Minibinder variants against a Heyndrickxia acyl carrier protein

A lone tryptophan stands out among the aspartates and glutamates of this site on the target, an acyl carrier protein from Heyndrickxia. The binder is a helical miniprotein of 83 residues. All structures and binding changes here come from computational prediction, and none is measured at the bench.

Target sequence: MELMMMRETISKENIRERVRDIVLNDFDDDPSEIKDDTLFVDDLGADWIDLSELAVELSDEFDLDIEEDEINKLVSIEKATDYIYEKQRKCREHLAIKLPRILEMRKQNKARG

Starting binder: SRLEKFKGMNREEKIAELKKTLQEVAPEIKKLEPALRKIFLRKLLALYKRAKAVKRNPAVSDQEAIAVQRELLQLKKEAIANQ

Backbone model:
Amino acid sequence: MELMMMRETISKENIRERVRDIVLNDFDDDPSEIKDDTLFVDDLGADWIDLSELAVELSDEFDLDIEEDEINKLVSIEKATDYIYEKQRKCREHLAIKLPRILEMRKQNKARG
Amino acid sequence: SRLEKFKGMNREEKIAELKKTLQEVAPEIKKLEPALRKIFLRKLLALYKRAKAVKRNPAVSDQEAIAVQRELLQLKKEAIANQ
């Protein structure tokens, strides 16, 4: 329990720092002007190319497929972090449901082999 | 030609012209079918990263800026042709 909670906490903080690093590299604005709740469009003047670049870079960094219609959810470092964290959490929950079945099937296959 | 005019620009003008050309290519890519759009977008973004390097790093040569502009203009032509 504690180790799993620590992993989730560290993972979200890890996600935030990686998102922040990408954002700071993408925008010319002074890093001191970019806070976690700074809005990419309204505060930094991001256009469609900027948001598309961010979406592709985040997809590559976190092994996600961020669709065009979901780009509008990536409005700040904070919101992008929340989005990625939830996507990864849902993936882990899905795997946790299926993994015991997969391991049992592998056991049966090797025992027959 | 547009590329020859670009070659005669100073560095600040070249950086501004690269941004203008990027902004011209993006809407042409948006008009493509979804599968082609994804392919062309990744090409555009690779060029965008190179254009940002020209802006951010004075050591990046003017020949690199010219190459990026040439490739952007070609990508625009290809996007239009595939609509």

The target's tryptophan, Trp48, and its neighbour Ile49 meet helix 2 of the binder. Binder helix 3 lies across target Ser52, Glu53 and Val56 and offers lysines and arginines to the surrounding acids. Each candidate is made from and compared with the baseline, the best design so far, and its mutations carry forward only if it becomes the new baseline.

Candidate 1. Binder Gln23 to Tyr in helix 2 comes with Lys38 to Asn in helix 3. The glutamine grazes target Asp47 and Ile49, and the lysine grazes target Glu67. Predicted binding is greatly reduced. No reliable complex emerges, and such faint original contacts do not explain the loss.

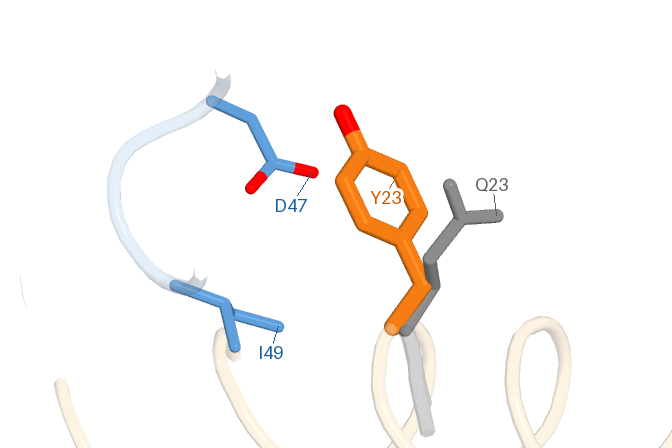
Binder Gln23 to Tyr, with the old side chain gray, the new one orange, and target Asp47 and Ile49 blue. Dashes in these pictures mark polar contacts in a single prediction; the discussion ignores those that don't recur across predictions.

Candidate 2. Binder Leu45 to Lys replaces a helix 3 residue resting on target Glu53 and Val56. Predicted binding is essentially unchanged, and the baseline stays. The lysine lies against target Val56 and Glu57 and forms a salt bridge with Asp60. The binder shifts, meeting target Trp48 with different residues and losing a hydrogen bond to target Asp50, so gains and losses may cancel.

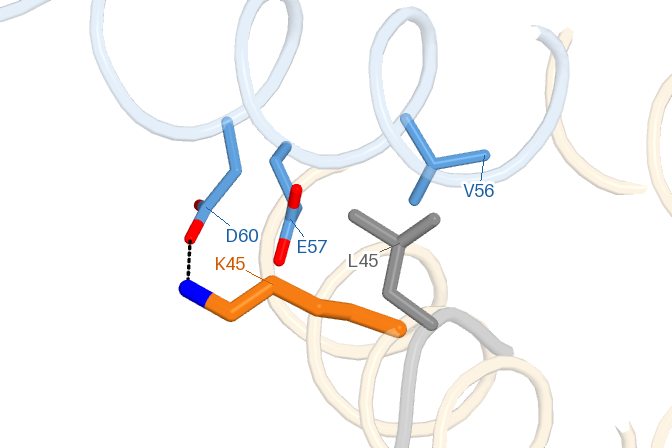
Binder Leu45 to Lys near target Val56, Glu57 and Asp60, with the old binder laid onto the new pose.

Candidate 3. Binder Lys49 to Leu and Lys52 to Phe both fall in helix 3. The first lysine pairs with target Glu57, the second with target Asp26 and Glu53. Together the mutations are predicted to weaken binding sharply. The binder has no dependable placement, plausibly because hydrophobic side chains cannot replace those salt bridges.

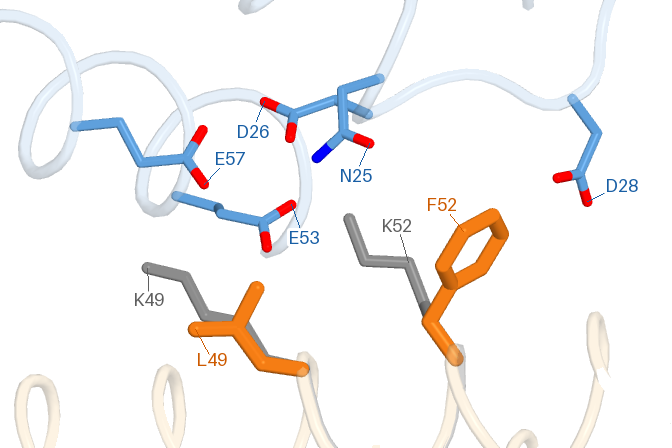
Binder Lys49 to Leu and Lys52 to Phe, overlaid on the earlier pose near target Asp26, Glu53 and Glu57.

Candidate 4. Binder Tyr48 to Glu changes a helix 3 residue that lies against target Ile49 and Glu53 and hydrogen bonds to Asp50. Predicted binding is weaker. The new carboxylate sits close to target Glu53, which also loses its salt bridge to binder Lys52. Charge repulsion and the missing ring probably both contribute.

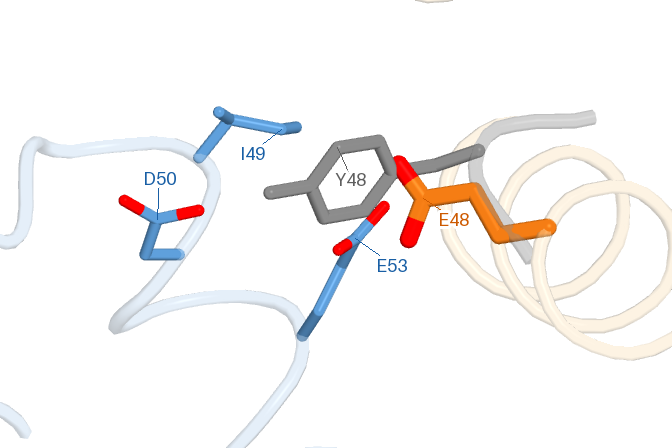
Binder Tyr48 to Glu beside target Ile49, Asp50 and Glu53.

Candidate 5. Binder Gln23 to Ile accompanies Lys52 to His. The glutamine brushes target Asp47 and Ile49, while the lysine bridges target Asp26 and Glu53. Predicted binding is much weaker. The model finds no convincing arrangement. A shorter, mostly neutral histidine may fail to hold the two acids, though its effect is not isolated.

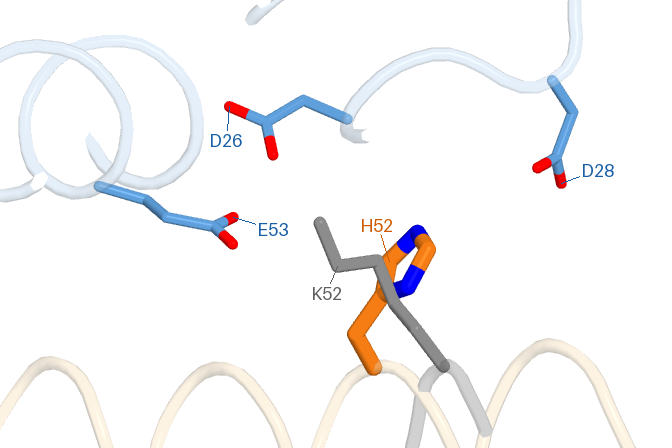
Binder Lys52 to His with target Asp26, Asp28 and Glu53.

Candidate 6. Binder Arg42 to Leu replaces the helix 3 partner of target Asp60. This single mutation is predicted to impair binding severely. The resulting complex is too uncertain to read, but leucine cannot form a salt bridge, which suggests that this charge pair is an important anchor.

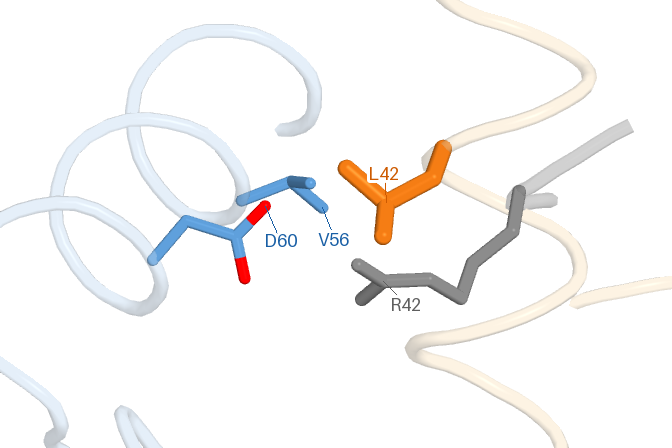
Binder Arg42 to Leu near target Val56 and Asp60.

Candidate 7. Binder Leu22 to Tyr, in helix 2, joins Lys52 to Arg. The leucine only just reaches target Ile49, and the lysine pairs with target Asp26 and Glu53. Predicted binding is greatly reduced. No trustworthy pose remains even though the charge is kept. Either larger side chain may fit poorly.

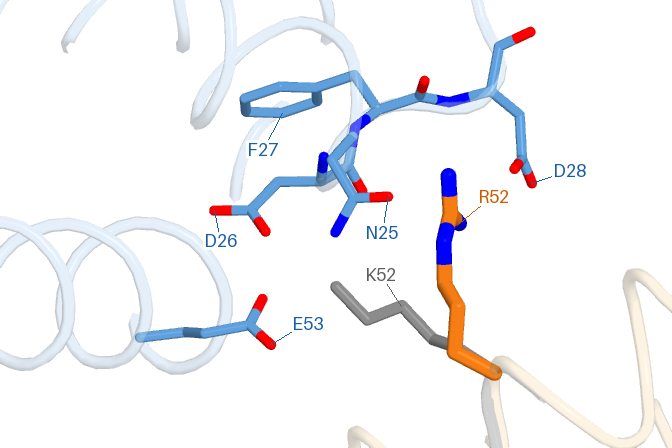
Binder Lys52 to Arg, overlaid on the earlier pose near target Asp26, Phe27, Asp28 and Glu53.

Candidate 8. Binder Lys30 to Gln in helix 2 comes with Leu41 to Ile in helix 3. The old residues touch target Trp48 and Ser52, respectively. Predicted binding is about the same, so neither mutation is kept. Both new side chains contact target Trp48, which suggests that packing there does not need the lysine's charge.

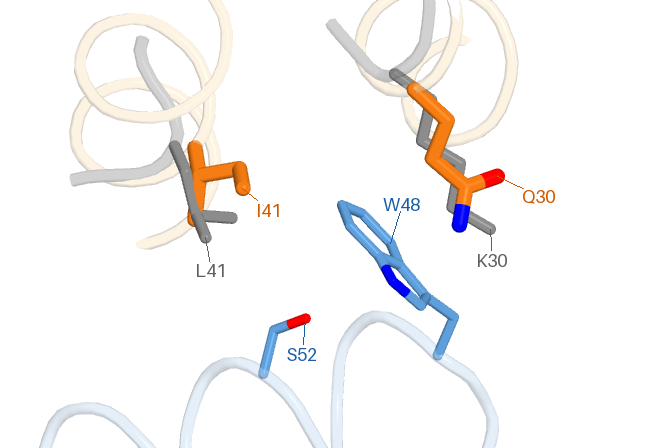
Binder Leu41 to Ile and Lys30 to Gln with target Trp48 and Ser52.

Candidate 9. Binder Ala26 to Gly, in helix 2, is combined with Tyr48 to Phe. The alanine contacts target Trp48 and Ile49, and the tyrosine contacts target Ile49, Asp50 and Glu53. Predicted binding is effectively unchanged, and the baseline holds. In a shifted pose, glycine makes no lasting contact and the salt bridge to target Asp28 is lost. Phenylalanine spreads over target Ile49, Ser52, Glu53 and Val56, which may compensate.

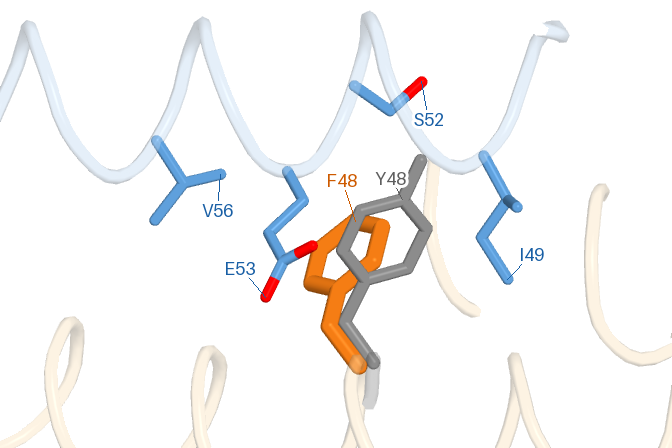
Binder Tyr48 to Phe near target Ile49, Ser52, Glu53 and Val56, with the old binder laid onto the new pose.

Candidate 10. Binder Leu41 to Ile is paired with Val54 to Tyr, also in helix 3. The leucine rests on target Ser52, while the valine has no consistent target contact. Predicted binding is improved, and this becomes the baseline. Isoleucine meets target Trp48, and the tyrosine makes no stable contact with the target. Packing on the indole ring may help, but the same isoleucine appears in candidate 8 without a gain, so neither mutation earns the credit alone.

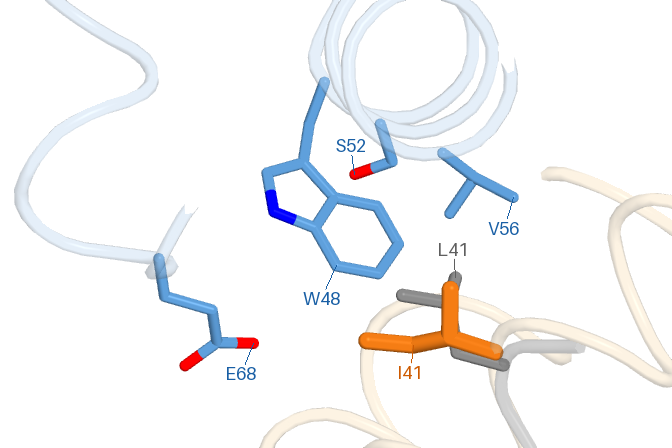
Binder Leu41 to Ile among target Trp48, Ser52, Val56 and Glu68.

Candidate 11. The binder mutations are Lys38 to Gln and Leu45 to Met. In the new baseline, the lysine forms salt bridges with target Asp65 and Glu67, and the leucine covers target Ser52, Glu53 and Val56. The pair is predicted to weaken binding greatly. The binder cannot be placed with confidence. Lost charge pairing is a plausible cause, although methionine may contribute.

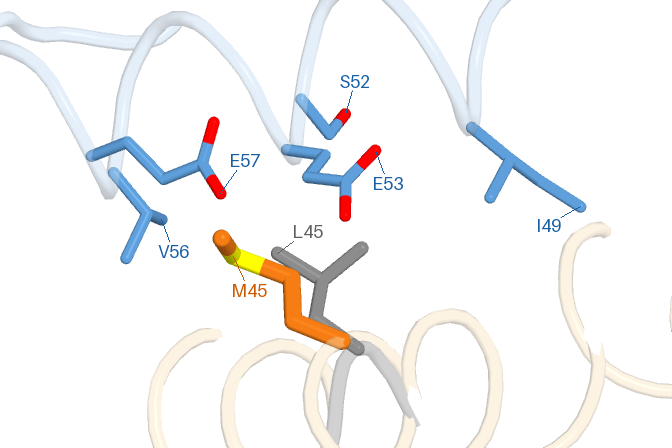
Binder Leu45 to Met, overlaid on the earlier pose near target Ser52, Glu53 and Val56.

Candidate 12. Binder Lys30 to Arg and Lys38 to His alter a contact with target Trp48 and the bridges to target Asp65 and Glu67. Predicted binding is far weaker. Arginine keeps the tryptophan contact and adds a salt bridge to target Glu68, while histidine loses touch with the target. Candidates 1 and 11 also replace binder Lys38, which suggests that it matters, though it is never changed alone.

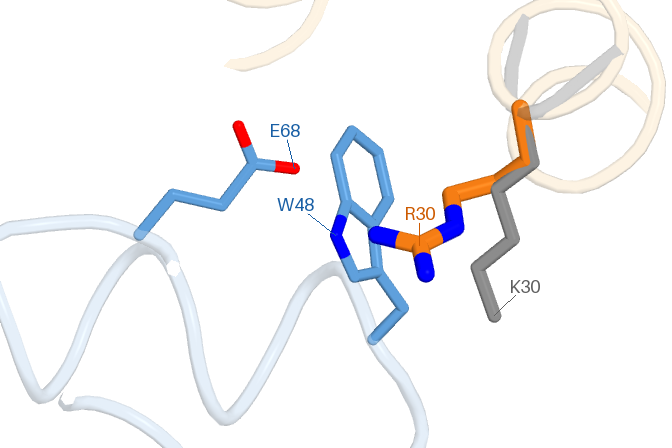
Binder Lys30 to Arg near target Trp48 and Glu68, with the old binder laid onto the new pose.

Candidate 13. Binder Leu45 to Phe comes with Lys55 to Leu, farther along helix 3. The original leucine sits on target Ser52, Glu53 and Val56, and the lysine pairs with target Asp28. Predicted binding is sharply reduced. The pose moves, placing phenylalanine against target Asp26 and Glu53, and the bridges to target Asp28 and Glu68 disappear. The ring's bulk, the lost charge or both may be responsible.

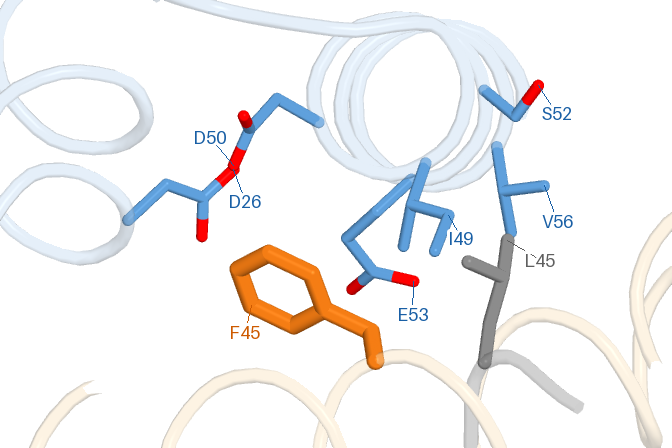
Binder Leu45 to Phe with target Asp26, Ser52, Glu53 and Val56.

Candidate 14. Binder Lys30 to Gln is combined with Leu45 to Thr. The lysine leans on target Trp48, the leucine on target Ser52, Glu53 and Val56. The mutations are predicted to strengthen binding, and both enter the baseline. Glutamine stays on the tryptophan, and threonine touches target Ser52 and Glu53. Binder Arg42 gains packing on target Val56, as does binder Tyr48 on target Asp50. A smaller residue at position 45 may let the helix settle closer, though this pair does not isolate it.

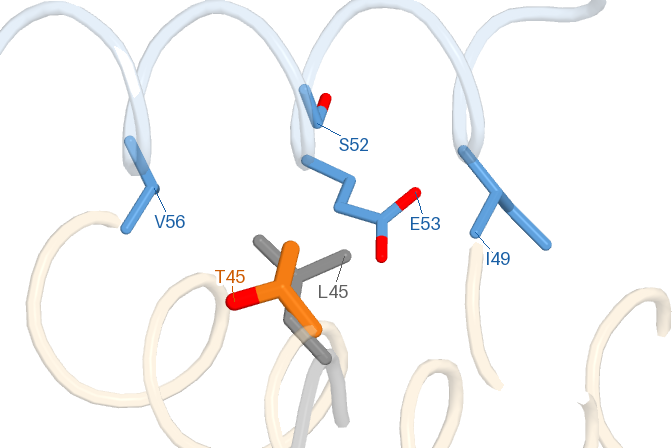
Binder Leu45 to Thr beside target Ile49, Ser52, Glu53 and Val56.

Candidate 15. Binder Arg42 to Phe accompanies Lys52 to Asn. The arginine contacts target Val56 and pairs with Asp60. The lysine hydrogen bonds to the backbone of target Asp26 and pairs with Glu53. Predicted binding is much weaker. No well-defined complex results, probably because two positive charges are removed from opposite an acidic surface.

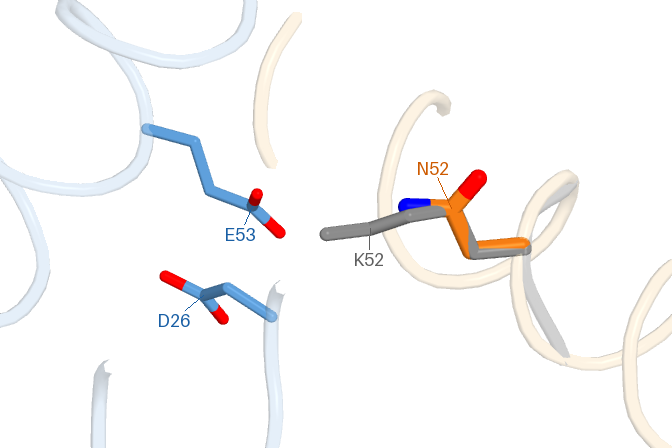
Binder Lys52 to Asn, overlaid on the earlier pose near target Asp26 and Glu53.

Candidate 16. Binder Thr45 to Val swaps a hydroxyl for a methyl on the residue touching target Ser52 and Glu53. Predicted binding is greatly improved, and valine joins the baseline. It keeps both contacts and adds target Val56. Since the two side chains are nearly the same shape, the gain likely comes from better hydrophobic packing and from not burying a polar group.

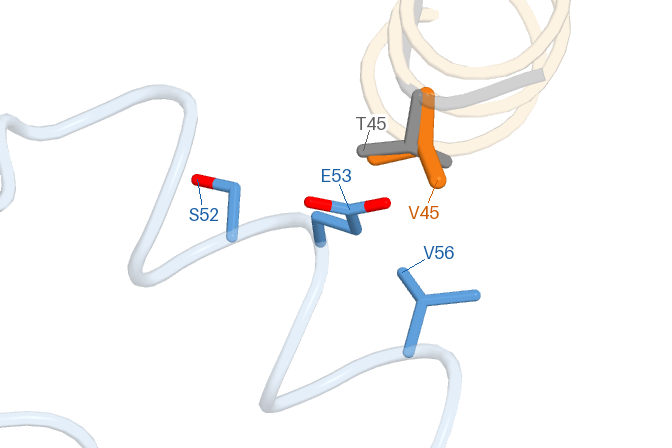
Binder Thr45 to Val against target Ser52, Glu53 and Val56.

Candidate 17. Binder Tyr48 to His replaces the ring that lies on target Ile49, Asp50 and Glu53 and hydrogen bonds to Asp50. Predicted binding is about the same, so tyrosine stays. Histidine retains target Ile49 and hydrogen bonds to target Glu53 instead, apparently an even exchange.

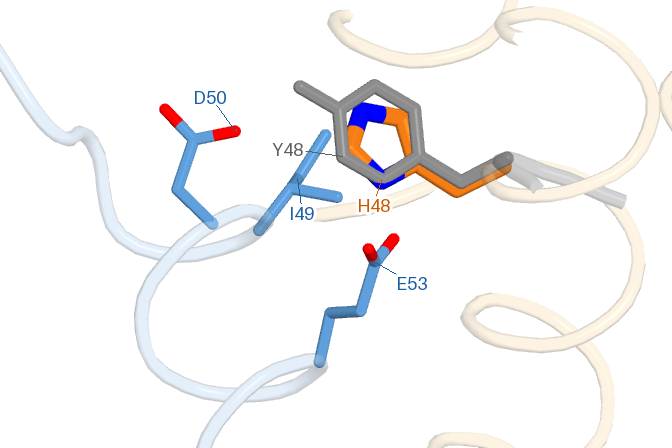
Binder Tyr48 to His with target Ile49, Asp50 and Glu53.

Candidate 18. Binder Leu44 to Tyr changes a helix 3 residue packed against target Trp48. The mutation is predicted to impair binding heavily and is not kept. With no reliable pose the cause is uncertain, but tyrosine may be too large for the space beside the indole.

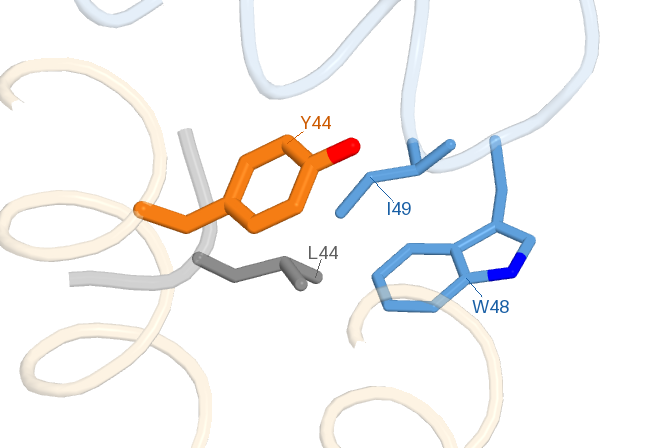
Binder Leu44 to Tyr near target Trp48 and Ile49.

The best design is candidate 16, with much stronger predicted binding than the start and a confidently modelled interface. It carries Lys30 to Gln, Leu41 to Ile, Leu45 to Val and Val54 to Tyr.

Final binder: SRLEKFKGMNREEKIAELKKTLQEVAPEIQKLEPALRKIFIRKLVALYKRAKAYKRNPAVSDQEAIAVQRELLQLKKEAIANQ

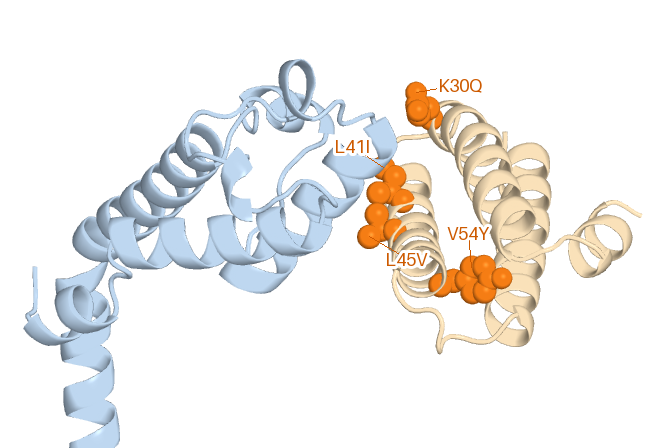
The final complex, with the target pale blue, the binder pale orange and side chains that differ from the start as orange spheres.

The predictions favor a helix with a compact nonpolar centre flanked by positive charges. At binder position 45, facing target Ser52, Glu53 and Val56, valine does best among the residues tried. Position 48 favors a ring against target Ile49: tyrosine, histidine or, in one paired change, phenylalanine. Binder Ala26, Gln30, Ile41 and Leu44 surround target Trp48.

Around this centre, the predictions favor keeping binder Arg42 opposite target Asp60, the one charge whose removal is tested alone. Paired mutations also support binder Lys38, Lys49, Lys52 and Lys55, facing target Asp65, Glu57, Glu53 and Asp28, respectively. Binder Arg37 and Arg56 add salt bridges but are untested. The changes to avoid for predicted binding are removing these positive charges, placing an acid at binder position 48, and putting a bulky ring at position 44 or possibly 45.